# Nanobody design against a Terrabacteria thioredoxin family protein

Target, a thioredoxin family protein from the Terrabacteria group: MDVLLLTQNDCGFCTQAKELLARLSGEYGFSVSTLDLNSTGGQALAMCGGVLFPPGIFLDGEPFSYGRPSERKLRREIERRLRSVQGDAHAIP

Starting nanobody, numbered sequentially along the chain: QVQLVESGGGLVQPGRSLRLSCAASGYSVGVGYAAWYRQAPGKQRELVASIVGKDIINYADSVKGRFTISRDNGKNTVYLQMNSLKPEDTAVYYCNVNENEYWGQGTQVTVSS

Structure prediction before any mutation:
């Protein structure tokens, strides 16, 4: 699973999201990449992904959230995606 | 630590093709920003092609229809397919990830008779 964080300087929610994703990355073993929201590529991604306020969070290239990060929603979605990847290879008795 | 390794440059005749490769480590090119820039002697470095997110792609006007940027997420590698090469395409080509933050060492492309 690959996570992209659209972020900018002097952004409290961006700092919170960066710290949250770093902690969750260590726990679940996914990768995190960042992109400046004010860059040309960052603006293009924000427009296509419907990101109205920083930060933007994208999971495997799909828009997930923008603005204030939610640990609860992130954990739920990360766990859902990781279980789906393993579902066919793992029989549940 | 991000590392980028470009390959695929060389000397070719006009009208021929080359495929450049940029193998990345420490940054996911599958969802992140990746781009190819070029710099000819005495000129400013210019954007050639970029890709970000799922499929947001951009090309310089001078290469539209001739060059194609792509990536292989399994290899974490970005490609530039360069067709119908012209002498004006002669430059050092640089791989860039995270928009101006990380750069490869460059690979020379020379288009000459």
């Amino acid at each position: 699973m690959d996570v992209l964080l659209l972020t900018q300087n002097d952004c409290g929610f961006c700092t919170q999201a960066k710290e949250l994703l770093a902690r969750l990355s260590g726990e679940y073993g996914f990768s995190v990449s960042t992109l400046d929201l004010n860059s040309t590529g960052g603006q293009a991604l924000a427009m296509c992904g419907g990101v109205l306020f920083p930060p933007g969070i994208f999971l495997d290239g799909e828009p997930f959230s923008y603005g204030r990060p939610s640990e609860r929603k992130l954990r739920r979605e990360i766990e859902r995606r990781l279980r789906s990847v393993q579902g066919d290879a793992h029989a549940i008795p | 630590q991000v590392q980028l390794v470009e390959s695929g440059g060389g000397l070719v005749q006009p009208g021929r093709s080359l495929r450049l490769s940029c193998a990345a480590s420490g940054y996911s090119v599958g969802v992140g920003y990746a781009a190819w820039y070029r710099q000819a002697p005495g000129k400013q470095r210019e954007l050639v092609a970029s890709i970000v997110g799922k499929d947001i792609i951009n090309y310089a006007d001078s290469v539209k229809g001739r060059f194609t940027i792509s990536r292989d997420n399994g290899k974490n590698t970005v490609y530039l397919q360069m067709n119908s090469l012209k002498p004006e395409d002669t430059a050092v080509y640089y791989c860039n990830v995270n928009e101006n933050e990380y750069w490869g060492q460059g690979t020379q492309v020379t288009v000459s008779s």

The structures and binding outcomes described here were all computed, not measured.

## CDR1 and the target strands

The first variant combined Y27T and S28N in CDR1 and was predicted to bind more weakly than its parent, the starting design. Y27 had packed on target S33 and hydrogen-bonded to the backbone of T34, while S28 had bonded to target D2 and, through its backbone, to S33. The variant could not be placed reliably, and the effects of its two substitutions could not be separated.

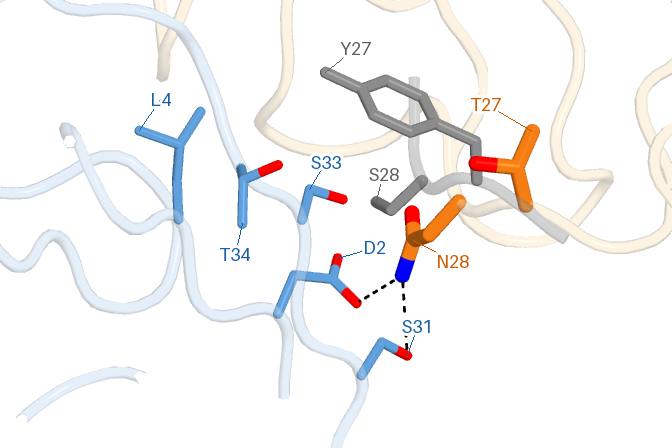
Y27T and S28N near target D2, S33 and T34, with old side chains in gray, new ones in orange and target residues in blue. Only one of the repeated predictions is pictured each time, with dashes for its possible hydrogen bonds; some don't hold up in repeat predictions, and the text doesn't count them.

Y27R alone was also expected to reduce affinity. Its position on the target was uncertain, but a flexible, charged arginine was probably a poor substitute for a flat ring lying against the strand at target S33.

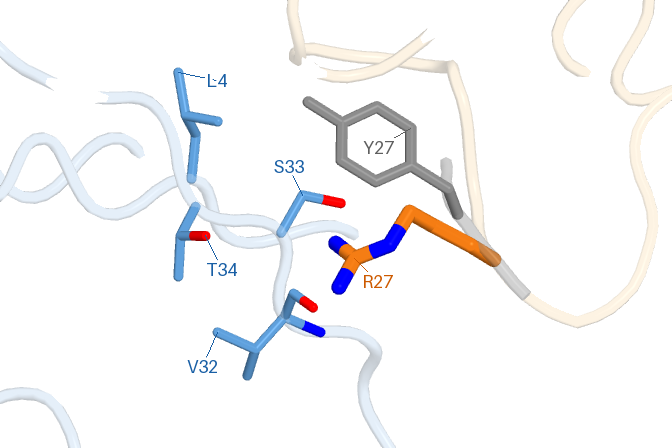
Y27R, overlaid on the parent's pose, near target V32, S33 and T34.

With G30S, the modelled interaction got stronger. Glycine had made no stable contact, whereas the serine hydroxyl hydrogen-bonded to target D2, taking over from binder S28. Binder V31 also gained packing on target L4, so the benefit may have come from a better-seated loop. This variant became the parent.

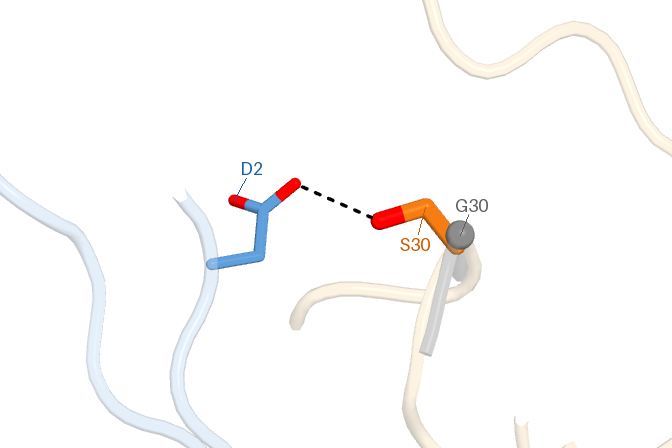
G30S beside target D2.

## CDR3 and the contacts around the target helix

N98R and E99R together were predicted to be very harmful. N98 had only grazed target T34, L35 and D36, but E99 had hydrogen-bonded to target S39 and to the backbone of T40 and G41, at the start of a helix. Exposed backbone NH groups at such a site favor a negative charge, which arginine would reverse. No reliable binding mode emerged, and either substitution could have contributed.

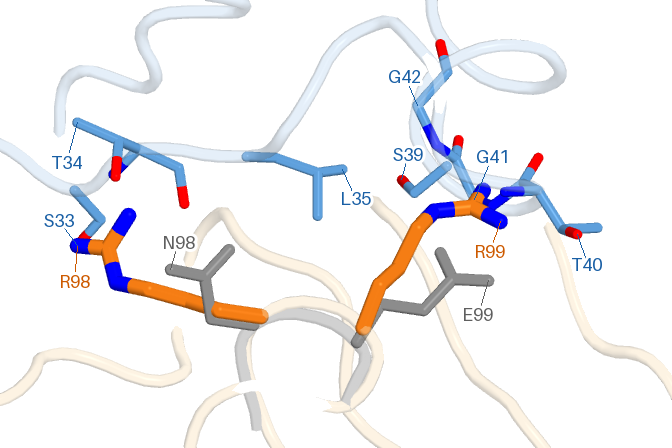
N98R and E99R, overlaid on the parent's pose, near target T34, L35, S39, T40 and G41.

E99S on its own was expected to give a much weaker binder, and its placement was unresolved. Serine can form hydrogen bonds, but it presumably lacked the reach and charge with which glutamate engaged target S39, T40 and G41.

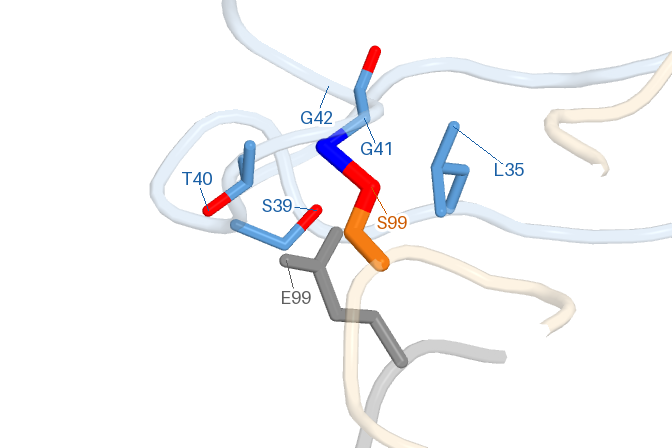
E99S near target S39, T40 and G41.

In CDR2, V52I was predicted to reduce affinity sharply. Valine had packed on G41 and L45 of the target helix. The isoleucine variant did not settle into a trustworthy pose, suggesting that there was little room for even one more carbon.

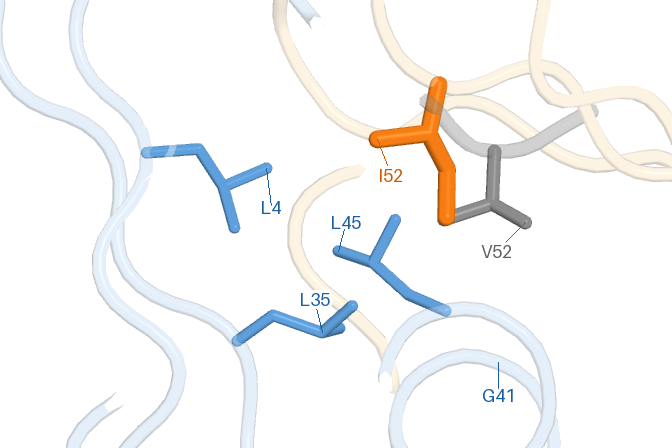
V52I near target G41 and L45.

The modelled interaction became far weaker with N100G. Binder N100 had no persistent target contact, so lost contacts did not explain the result or the variant's uncertain docking.

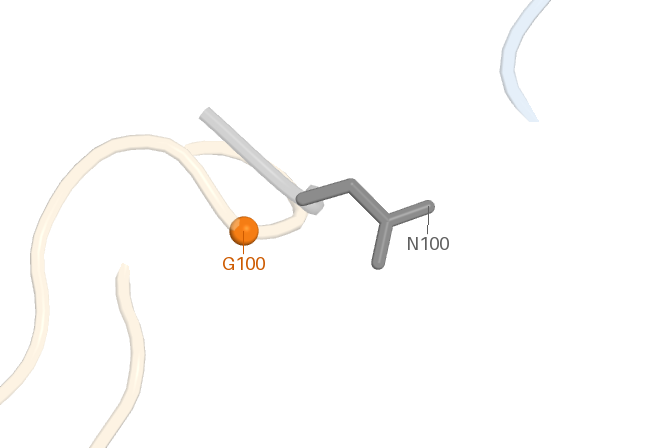
N100G, with no target residue close enough to be drawn.

Y33R, in CDR1, was likewise predicted to bind much more weakly. The tyrosine had rested on target L35 and G41, a largely nonpolar surface. The arginine complex was poorly defined, plausibly because a charged chain could not cover that surface as the ring had.

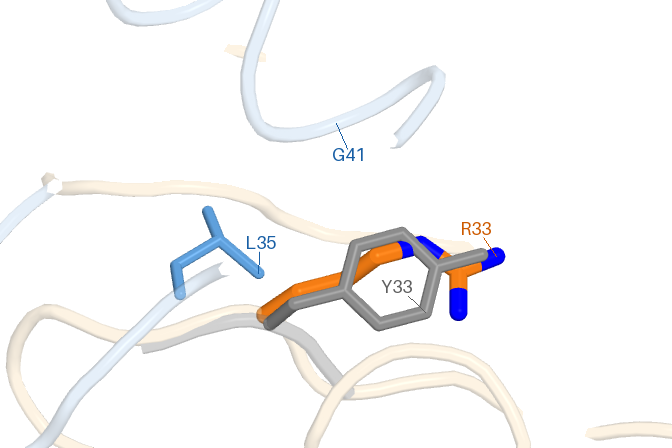
Y33R near target L35 and G41.

Pairing N98D with N100G was expected to enhance affinity greatly. Where N98 had merely brushed the target, D98 formed a hydrogen bond to target T34, while G100 stayed without a stable contact. Since N100G alone had fared badly, the aspartate appeared to drive the gain, although it was never tried with N100 in place. Both substitutions passed into the new parent.

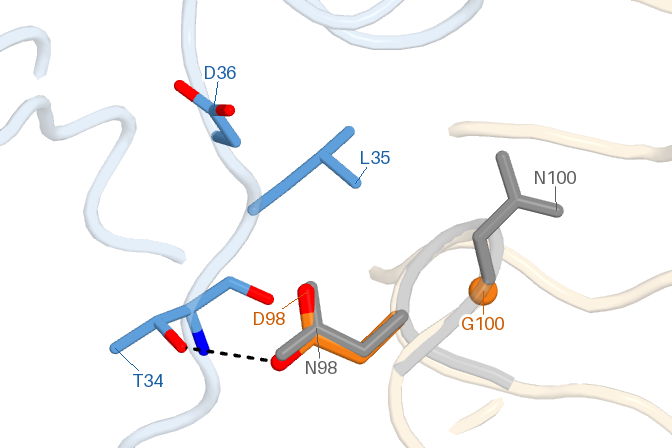
N98D and N100G, shown with target T34, L35 and D36.

## CDR1 and CDR3 in and beside the contact surface

A34V was predicted to be strongly harmful. Neither residue at binder position 34 made a lasting target contact, so the contacts offered no explanation. The larger, branched side chain may have disturbed the nanobody's own packing next to Y33.

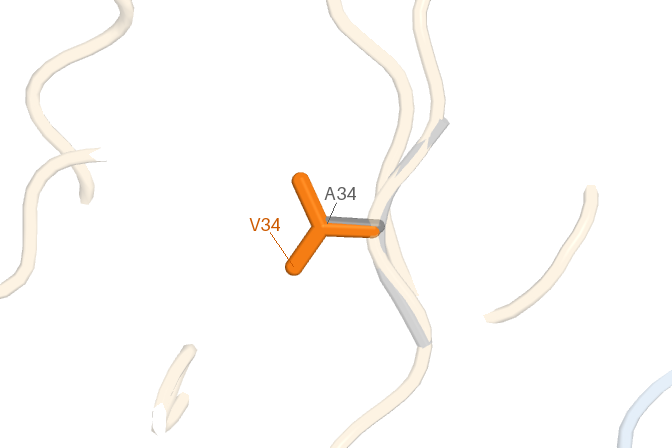
A34V, with no target residue near enough to be shown.

For Y27W, the model pointed to a much weaker binder, with no dependable pose. Tryptophan kept an aromatic ring but added bulk and lacked the hydroxyl. It probably could not reproduce both the packing on target S33 and the bond to the T34 backbone.

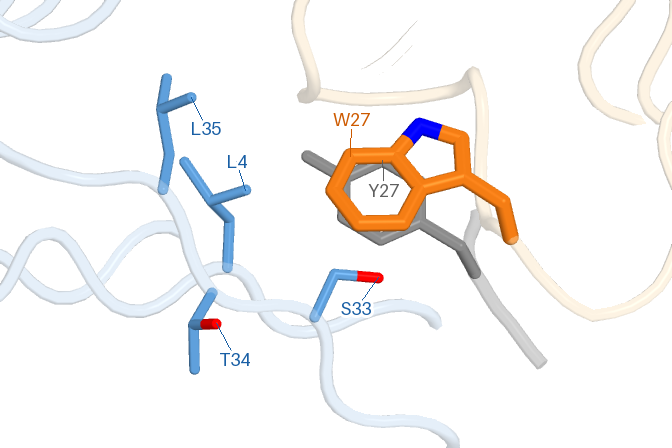
Y27W near target S33, T34 and L35.

E101K was predicted to bind more tightly and was adopted as the parent. Neither glutamate nor lysine touched the target consistently, leaving the gain unexplained by contacts. One possibility is that a positive charge eased repulsion with nearby binder D98 and E99, or with acidic residues on the target.

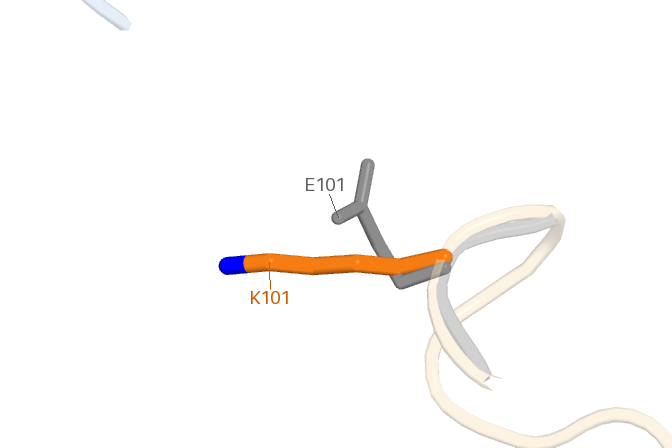
E101K, with no target residue within drawing range.

D98S was expected to lower affinity substantially. Serine still hydrogen-bonded to target T34, but now to its backbone, and binder V52 lost its packing on target L45. The shorter, neutral side chain may have shifted how the nanobody sat, so keeping a hydrogen bond to the same residue was not enough.

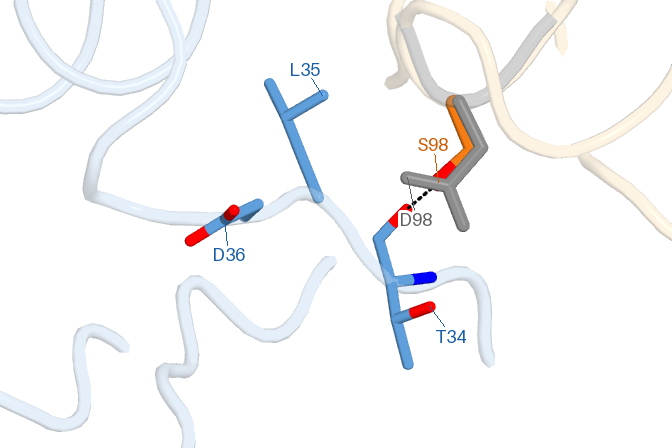
D98S near target T34, L35 and D36.

S30A was predicted to be harmless but no improvement, and the parent kept S30. Alanine made only slight contact with target D2, while binder S28 regained its hydrogen bond to that residue. The two serines thus seemed able to stand in for each other. The earlier gain from G30S may have owed more to replacing a flexible glycine than to adding a hydroxyl.

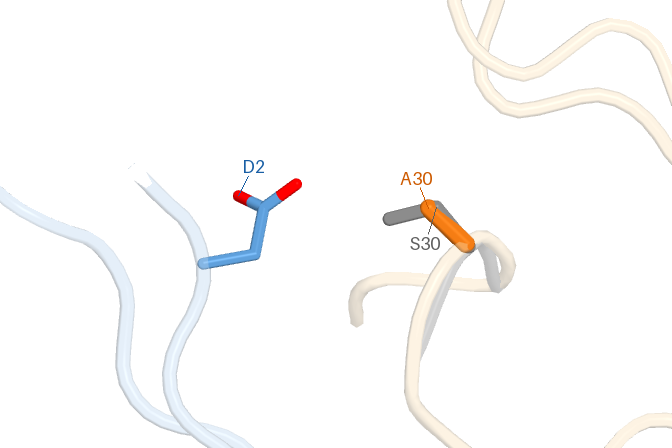
S30A beside target D2.

## Charged and aromatic contacts across the loops

With K54S and D98L together, the modelled interaction got much weaker. K54 in CDR2 had packed on target G61 and formed a salt bridge with E62, and D98 had bonded to target T34. Serine cannot form that salt bridge, and a leucine side chain cannot hydrogen-bond. The complex was not predicted with confidence, and the loss could not be assigned to one substitution.

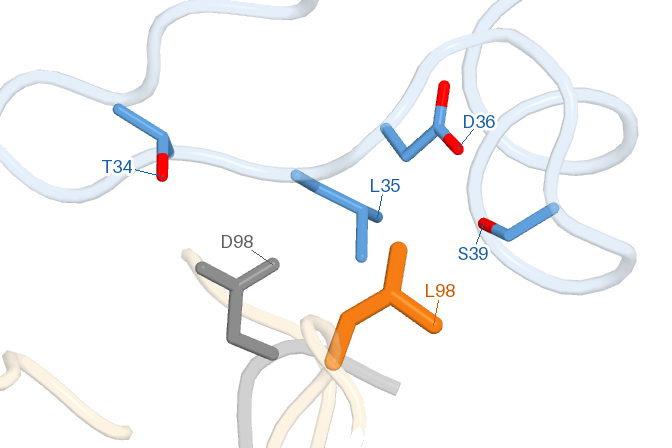
D98L, overlaid on the parent's pose, near target T34, L35 and D36.

Y27H was expected to be a far weaker binder, again without a well-defined placement. Histidine's smaller ring probably could not both lie on target S33 and reach the T34 backbone. With aromatic replacements both larger and smaller faring poorly, the site appeared to favor tyrosine specifically.

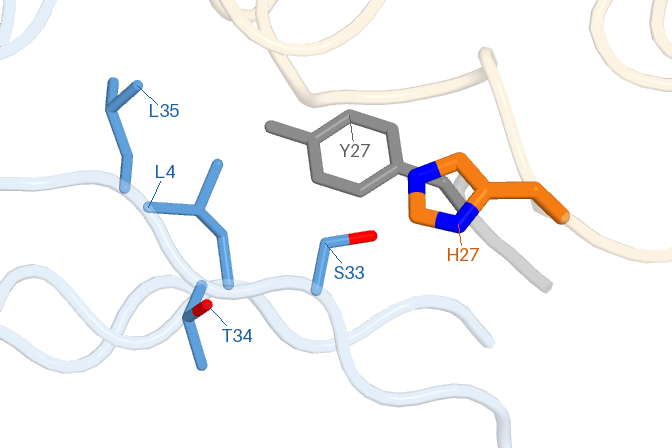
Y27H near target S33, T34 and L35.

A large drop in affinity was also predicted for Y33T. The pose was uncertain, but threonine was likely too short to cover target L35 and G41. Taken with Y33R, this suggested a need for a broad, uncharged ring.

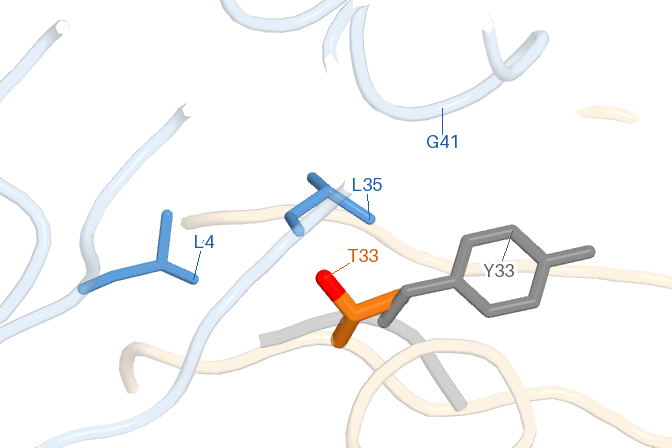
Y33T near target L35 and G41.

E99A was predicted to bind more weakly. Alanine only skimmed target L35 and S39, and the hydrogen bonds to S39, T40 and G41 were gone. The setback was milder than for E99S, though the two had different parents. Both results fit a preference for the long, acidic glutamate.

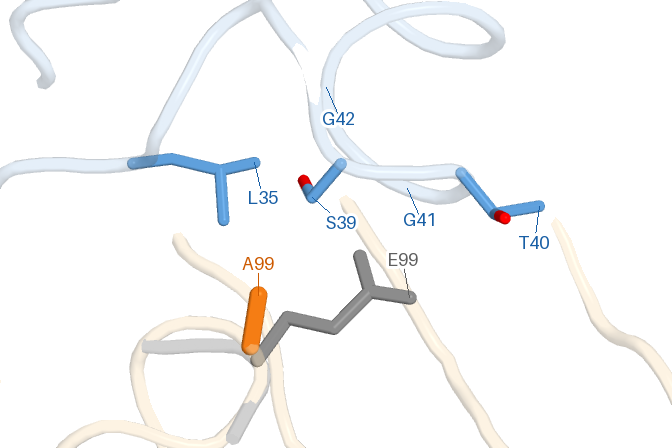
E99A near target L35, S39, T40 and G41.

## The resulting interface

The best design carried G30S, N98D, N100G and E101K. It was predicted to bind much more tightly than the starting nanobody, through a confidently modelled interface.

Final sequence: QVQLVESGGGLVQPGRSLRLSCAASGYSVSVGYAAWYRQAPGKQRELVASIVGKDIINYADSVKGRFTISRDNGKNTVYLQMNSLKPEDTAVYYCNVDEGKYWGQGTQVTVSS

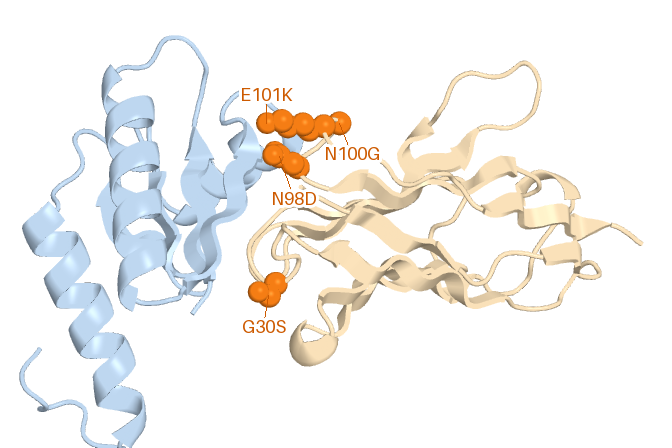
The whole final complex, with the target in pale blue, the binder in pale orange and side chains that differ from the start as orange spheres.

Along the target strand at S33 and T34, the predictions favored tyrosine at binder position 27 and aspartate at 98. At the start of the helix, they favored glutamate at binder position 99, reaching target S39 and the backbone of T40 and G41. Target D2 took a hydrogen bond from either binder S28 or S30, and position 30 did better with serine or alanine than with glycine.

Over target L35, G41 and L45, the models preferred close packing by a tyrosine at binder position 33 and a compact valine at 52. Binder V31 on target L4, I56 on A44, L45 and C48, and the salt bridge from K54 to target E62 completed the interface, though none of these was varied alone. Away from direct contact, lysine was favored over glutamate at binder position 101, and glycine at 100 was supported only alongside D98.

The predictions argued against replacing either contacting tyrosine, shortening or neutralizing the acids at binder positions 98 and 99, and adding even modest bulk at 34 or 52.